Side-chain replacements in a nanobody designed against a DUF4440 protein

A tryptophan near the end of the chain lent its broad aromatic ring to the site chosen on the target, a DUF4440 domain-containing protein from Halobacteriales. The site also included several acidic side chains and a group of helical leucines. All structures and all shifts in binding described here came from computation, not from experiment.

Target sequence: MFEACEREAREFHEFLEGWLSGAAPETDAAFDRTDALAAPFEIVGPDGDRRDRAALLADLRAAHGSRPSLTVEVRDVRRRVAEGDLALVTYRERQADDEGTAVRLASALFGNDPGAPNGVSWLHVHETWLDGGG

Starting nanobody: QVQLVETGGGSVQAGDSLTLSCAASERITRSYTIGWYRQVPGKEREPVAALRVYNGRTNYADSVEGRFTISRDNAKNTMYLRMSSLKPEDTAVYYCAARRDLFGPISYTYWGQGTQVTVSS

Structure prediction before any mutation:
């Protein structure tokens, strides 16, 4: 399960890079990669803003090609706990563009989901800023 | 929705200084990167200066580094571009921008309407 979560974290961020940079086509087929987000999915951003699945998908659809110079890298993925059908991992999300670099620390909760691209679906993400811009 | 309104543009002579202001309709939180861009007719809009709010780091285009300074006044919810030693090649429409980082790499950028700066030789 942990290896699936790591692969999903890296591959979902590859999708985000392609979508937000505009390298991926603006099509429903490309957007279907978001099916990896489970129905009860929620994310909390570094300011404490919250989005459920529907609101996040609306934001993401509106943001196609909005960051043309963006690159995204997932680093330092760590297994925290895996119990039953659930796994918690943490990772660093490094973004770079023409305005510089930024790093977030993310905690991600995954559920077992045999129908998802990597056999896991995203249940919850919580992000915070890291100082130092590494 | 954040609305941005630029003021302070105008005509000046080479070597003069000019300060642009940008008022924001909503509080600019630490999740924002604020910036100034400029556009010469017939060319693409180019970045001039940026400030990442949560850590205060700034970036400048090579062509303006040492001459231009981006800053903000949090109490007035206003950002500034102080331009010194202006050159005719600085002539452009200047836009302020605020990029709000949402979730992961998802962001949304709000733009002002622009203000003209003309520098005569």
């Amino acid at each position: 399960m942990f290896e699936a979560c790591e692969r999903e974290a890296r591959e979902f961020h590859e999708f985000l890079e392609g979508w937000l940079s505009g390298a991926a086509p603006e099509t429903d087929a490309a957007f279907d990669r978001t099916d990896a987000l489970a129905a009860p999915f929620e994310i909390v951003g570094p300011d404490g803003d919250r989005r459920d699945r529907a609101a996040l998908l609306a934001d993401l659809r509106a943001a196609h090609g909005s960051r043309p110079s963006l690159t995204v890298e997932v680093r330092d993925v760590r297994r925290r706990v895996a119990e039953g059908d659930l796994a918690l991992v943490t990772y660093r999300e490094r973004q770079a563009d023409d305005e510089g670099t930024a790093v977030r620390l993310a905690s991600a909760l995954f559920g077992n989901d045999p129908g998802a691209p990597n056999g896991v679906s995203w249940l919850h993400v919580h992000e915070t800023w890291l100082d130092g811009g590494g | 929705q954040v609305q941005l309104v630029e003021t302070g543009g105008g005509s000046v002579q080479a070597g003069d200084s000019l300060t642009l202001s940008c008022a924001a309709s909503e509080r600019i939180t630490r999740s924002y990167t604020i910036g100034w861009y400029r556009q010469v007719p017939g060319k693409e809009r180019e970045p001039v200066a940026a400030l990442r709010v949560y850590n205060g780091r700034t970036n400048y285009a090579d062509s303006v580094e040492g001459r231009f300074t981006i800053s903000r006044d949090n109490a007035k919810n206003t950002m500034y571009l102080r331009m010194s030693s202006l050159k005719p090649e600085d002539t452009a429409v200047y836009y302020c921008a605020a990029r709000r980082d949402l979730f992961g790499p998802i962001s949304y950028t709000y733009w002002g309407q622009g203000t003209q700066v003309t520098v005569s030789s």

Residues were numbered sequentially along each chain, not by an antibody scheme. In the starting model, binder Y54 (CDR2) and D101 (CDR3) lay against that tryptophan, W129, while T29 and S31 in CDR1 hydrogen-bonded to target D47. CDR3 residues F103, P105 and I106 reached the target's leucines. Each variant was made from and compared with the reference, the best design up to that point.

Variant 1, with R52->G in CDR2 and L102->F in CDR3, ranked lower than the starting design. Binder R52 had hydrogen-bonded to the backbone of target T101, which a glycine has no side chain to reach, and L102 had only grazed the target. The variant could not be placed reliably, so its new contacts were unknown.

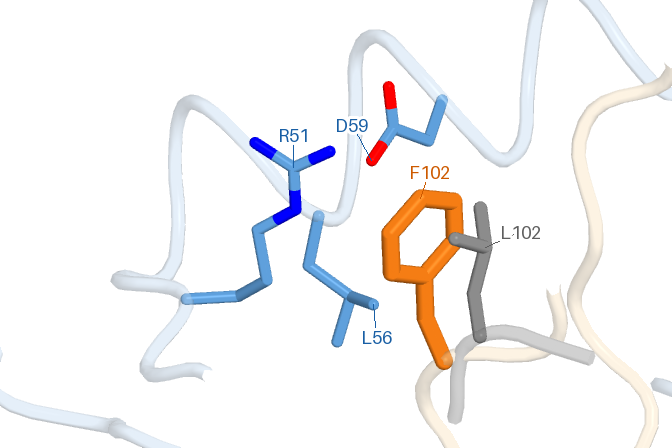
Binder L102->F near target R51, L56 and D59, with the old side chain in gray, the new one in orange and target residues in blue. Dashes in these pictures mark polar contacts in a single prediction; some don't hold up in repeat predictions, and the text doesn't count them.

In variant 2, R52->K and F103->I brought computed binding down. Binder F103 had rested on a patch including target I43, G45 and L56. The smaller isoleucine may have covered it poorly, or lysine may have missed the bond to target T101, but no dependable model emerged to test either idea.

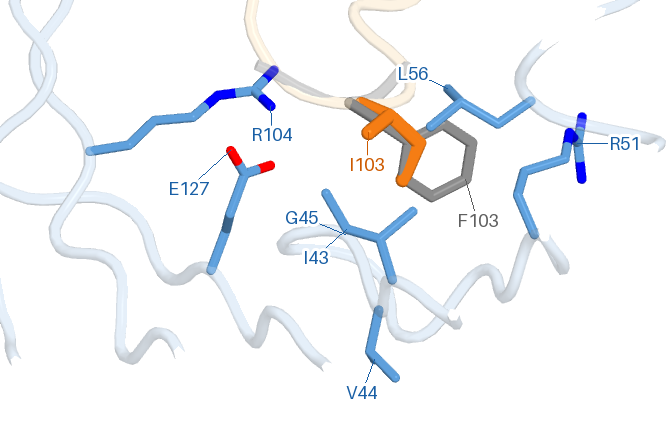
Binder F103->I with target I43, G45, R51 and L56.

Variant 3 paired R52->F with S107->T in CDR3 and scored below the reference. It gave up the arginine that bonded to target T101 and added a methyl group where binder S107 had only brushed target R67. Its binding geometry was uncertain, leaving the cause open.

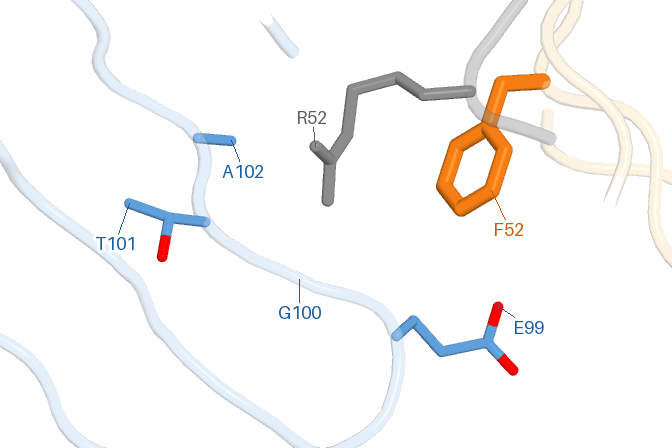
Binder R52->F beside target E99, G100, T101 and A102.

Variant 4 combined R52->F, R99->K, R100->K and F103->P and was predicted to bind better. Binder F52 lay along target E99 to A102, where a glycine and an alanine offer a flat ring close access to the backbone, and framework Y37 now also met target E99. Binder K99 kept the salt bridges to target D97 and E99, still near the like charge of R67. However, binder K100 lost the salt bridge to target D49, and P103 covered less of the phenylalanine's old patch. Since R52->F had also appeared in variant 3, any benefit from it probably depended on the accompanying residues. All four replacements were carried forward.

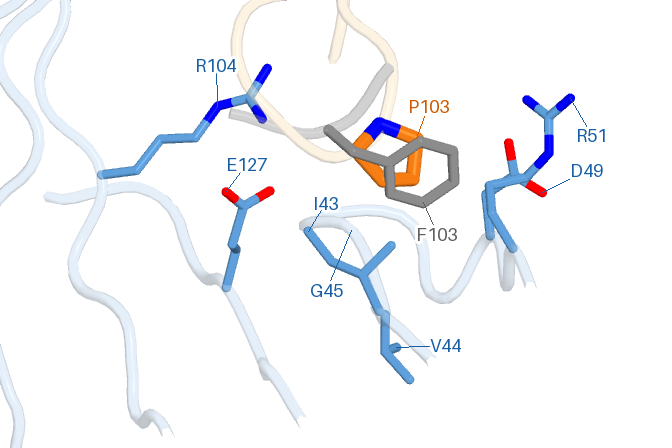
Binder F103->P with target I43, G45, D49 and R51.

With Y54->F, K100->Q and S107->P, variant 5 ranked far lower. Binder Y54 had leaned on target A102 and W129, whereas K100 and S107 had made little contact, so the old contacts did not explain so large a drop. No trustworthy complex was obtained; the missing hydroxyl, the lost charge or a stiffened CDR3 could each have contributed.

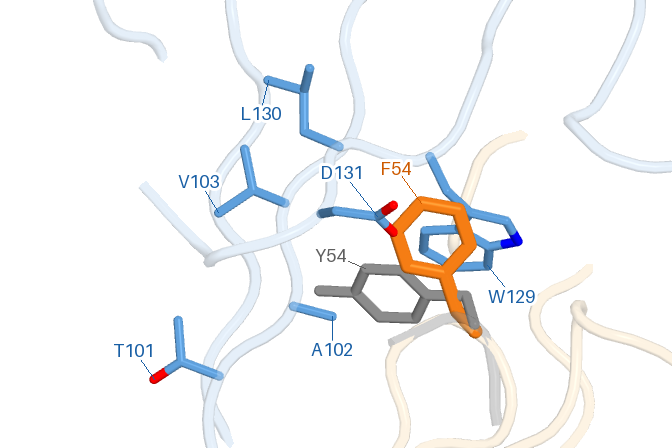
Binder Y54->F near target A102, V103 and W129, with the variant laid onto the earlier design's pose.

Variant 6 carried Y54->F, R57->K and K99->S, and computed binding fell steeply. Binder R57 had been marginal to the interface, but serine could not reproduce the salt bridges from K99 to target D97 and E99. The variant found no clear placement. A second large loss involving Y54->F cast suspicion on removing the hydroxyl, without isolating it.

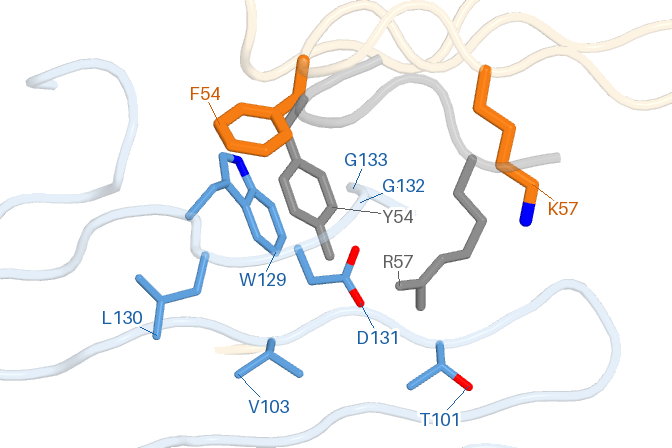
Binder Y54->F and R57->K near target T101, V103, W129 and G132.

Variant 7 introduced R30->G and T33->V in CDR1 together with D101->L, and scored above the reference. Binder V33 settled against target E99, which threonine had hardly reached. Binder L101 kept the contact with target W129, plausibly suiting the ring better than a carboxylate, while G30 remained peripheral. Binder S31 also gained a hydrogen bond to target W129 and binder I106 reached target A63, although P103 in CDR3 lost some packing. This variant became the reference.

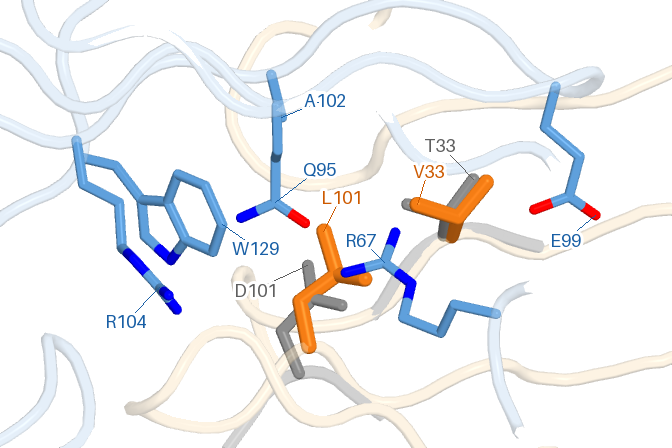
Binder D101->L and T33->V with target E99, A102, R104 and W129.

In variant 8, G30->R and P105->S raised computed binding. The restored binder R30 now formed a salt bridge with target D131. Binder S105 gave up proline's packing against target L16, L20 and V72, but retained the backbone hydrogen bond to R67 and added a bond to E93. A small hydroxyl side chain may suit this largely nonpolar pocket because it can partner that glutamate. Elsewhere, binder K100 paired with target D47, and binder I106 took up contact with target L20. Both replacements were kept, their separate shares unknown.

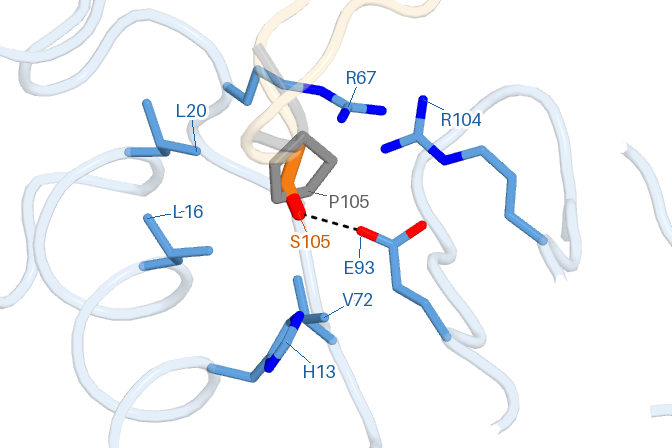
Binder P105->S among target L16, L20, R67, V72 and E93.

Variant 9, comprising K100->G, P103->F, S105->P and I106->V, was predicted to bind much worse. It removed the side chains that bonded to target D47 and E93 and shortened binder I106, which had nestled among target L20, D59, L60 and A63. The resulting model was too uncertain to show which loss mattered.

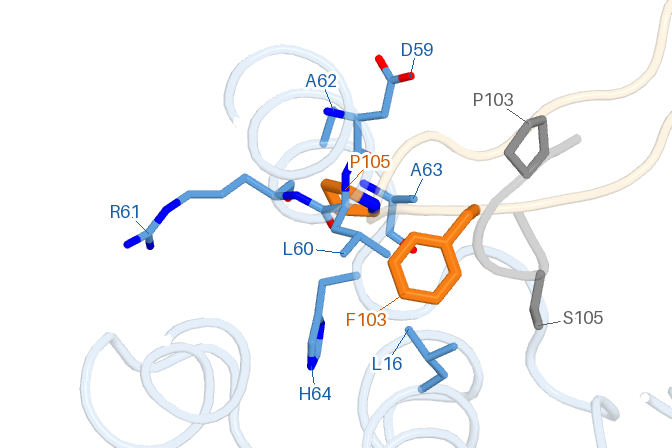
Binder P103->F and S105->P with target L16, D59, L60 and A63, the variant being laid onto the earlier design's pose.

The set Y54->F, K100->Q, L101->D and S105->P put variant 10 far below the reference. By then binder Y54 hydrogen-bonded to the backbone of target V103. That bond was presumably lost, along with the links to target D47 and E93, while a charge returned beside W129. No reliable arrangement of the two chains was found.

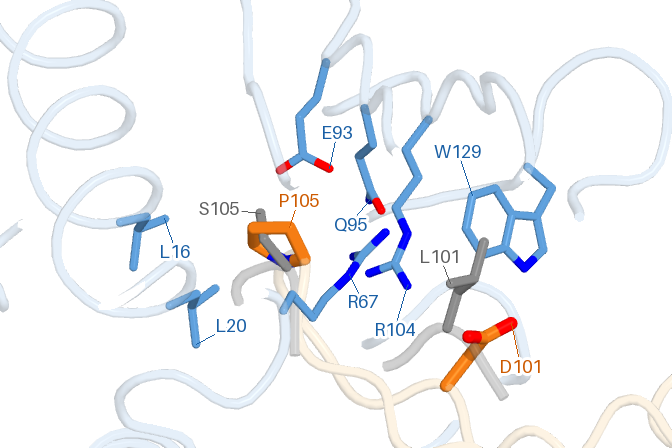
Binder S105->P and L101->D with target L16, L20, E93 and W129.

Variant 11 contained R57->T, K100->N, L102->Q and S107->E, together predicted to be very harmful. In the reference, binder S107 hydrogen-bonded to target R67, and the backbone of binder L102 to target R104. Removing two positive charges and adding a negative one may have been unfavorable at this acid-rich site, although the new contacts could not be resolved.

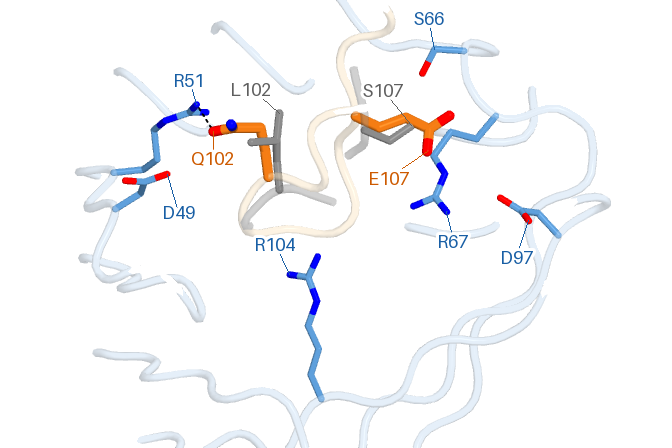
Binder S107->E and L102->Q near target D49, R67, D97 and R104.

For variant 12, with R30->S, L101->E, S105->P and S107->T, computed binding dropped sharply. Here the model showed new interactions: binder E101 formed a salt bridge with target R104, S30 bonded to target D47, and P105 returned to target L16, L20 and V72. Against these stood the loss of the salt bridge to target D131, the side-chain bonds to E93 and R67, and binder S31's hold on target W129. The new contacts apparently did not make up for those they displaced.

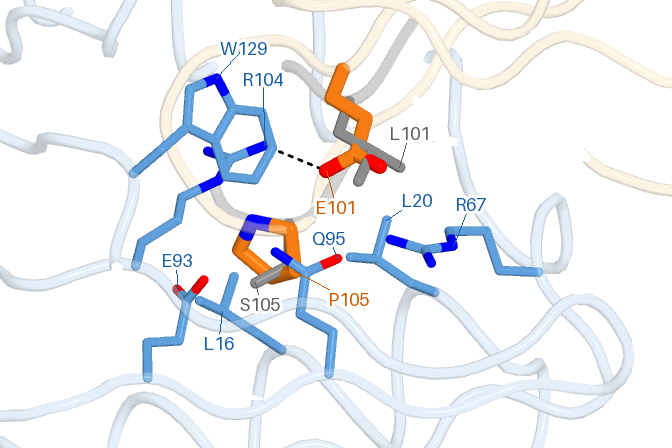
Binder S105->P and L101->E with target L16, E93, R104 and W129.

Variant 13 joined R30->L to S107->R and ranked much lower. Leucine could not form the salt bridge to target D131, and arginine put a long cation where a small serine had bonded to target R67. Repulsion was a plausible contributor, but there was no credible structure to confirm it.

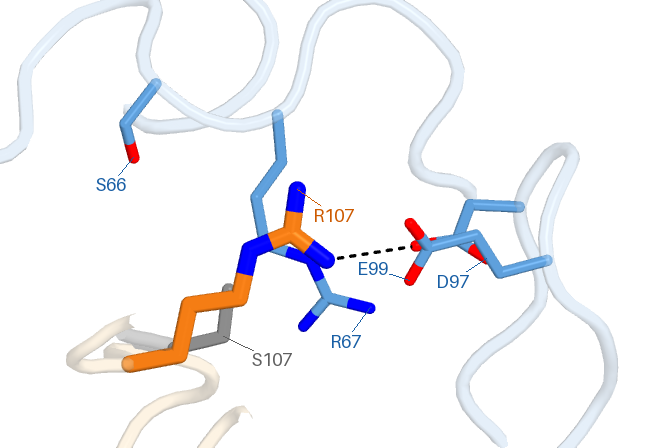
Binder S107->R near target S66, R67, D97 and E99.

Variant 14, bearing R30->W, N55->Y, L101->D and P103->Y, scored far below the reference. It too removed the partner of target D131, and it exchanged the leucine on target W129 for an acid. Binder N55 had made no lasting contact. Whether three new aromatic side chains crowded the interface remained unclear, as the binding mode was poorly defined.

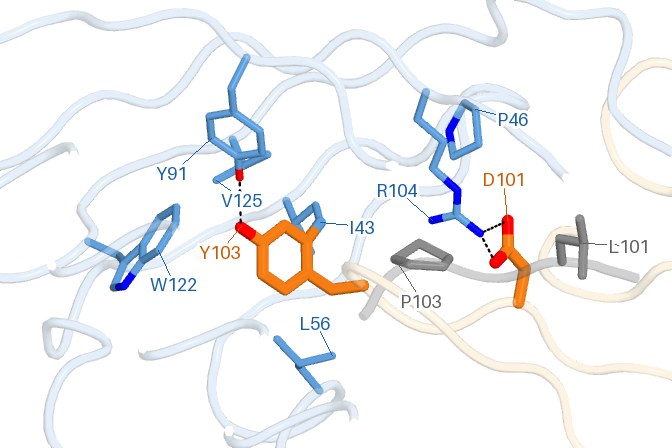
Binder P103->Y and L101->D with target I43, P46, L56 and R104.

Variant 15 made two reversions, P103->F and S105->P, and was predicted to bind worse. Binder F103 spread over more of the strands around target I43 and D49, and P105 regained the target's leucines. Yet the hydrogen bond to target E93 disappeared, and binder I106 lost touch with target D59 and A63. Wider packing at these two positions seemed to come at the expense of the neighboring fit.

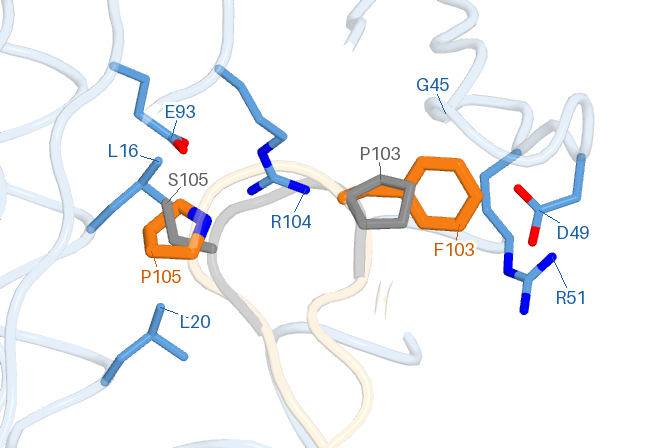
Binder P103->F and S105->P with target L16, L20, D49, R51 and E93.

The best design overall was variant 8, which ranked far above the start and differed from it by T33->V, R52->F, R99->K, R100->K, D101->L, F103->P and P105->S.

Final nanobody: QVQLVETGGGSVQAGDSLTLSCAASERITRSYVIGWYRQVPGKEREPVAALFVYNGRTNYADSVEGRFTISRDNAKNTMYLRMSSLKPEDTAVYYCAAKKLLPGSISYTYWGQGTQVTVSS

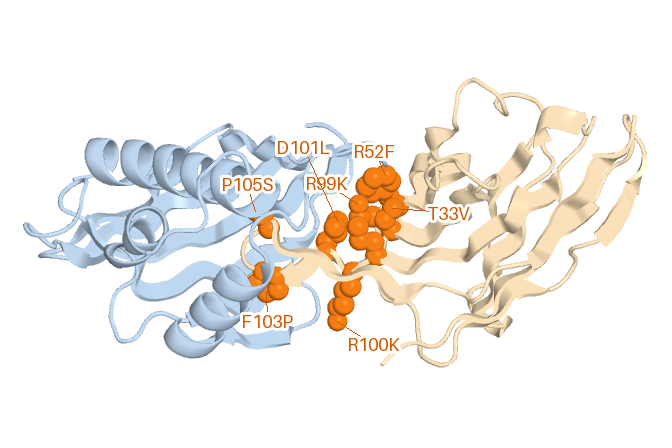
The whole final complex, with the target in pale blue, the binder in pale orange and side chains that differ from the start as orange spheres.

Because replacements always came in groups, the preferences at single positions remained inferences. Around target W129, the predictions favored a binder with tyrosine at 54, leucine at 101 and a hydrogen-bonding serine at 31. Along target E99 to A102, they favored an aromatic ring at binder position 52, supported by valine at 33. Basic binder residues at 30, 99 and 100 met target D131, the D97 and E99 pair, and D47, respectively. In the rest of CDR3, the preferred combination was proline at 103, isoleucine at 106 against the target's helices, and serines at 105 and 107 for target E93 and R67. Once this interface had formed, the predictions disfavored combinations that removed the binder's Y54 hydroxyl or those positive charges, or that placed an acid at 101, an aromatic ring at 103, proline at 105 or a charged side chain at 107.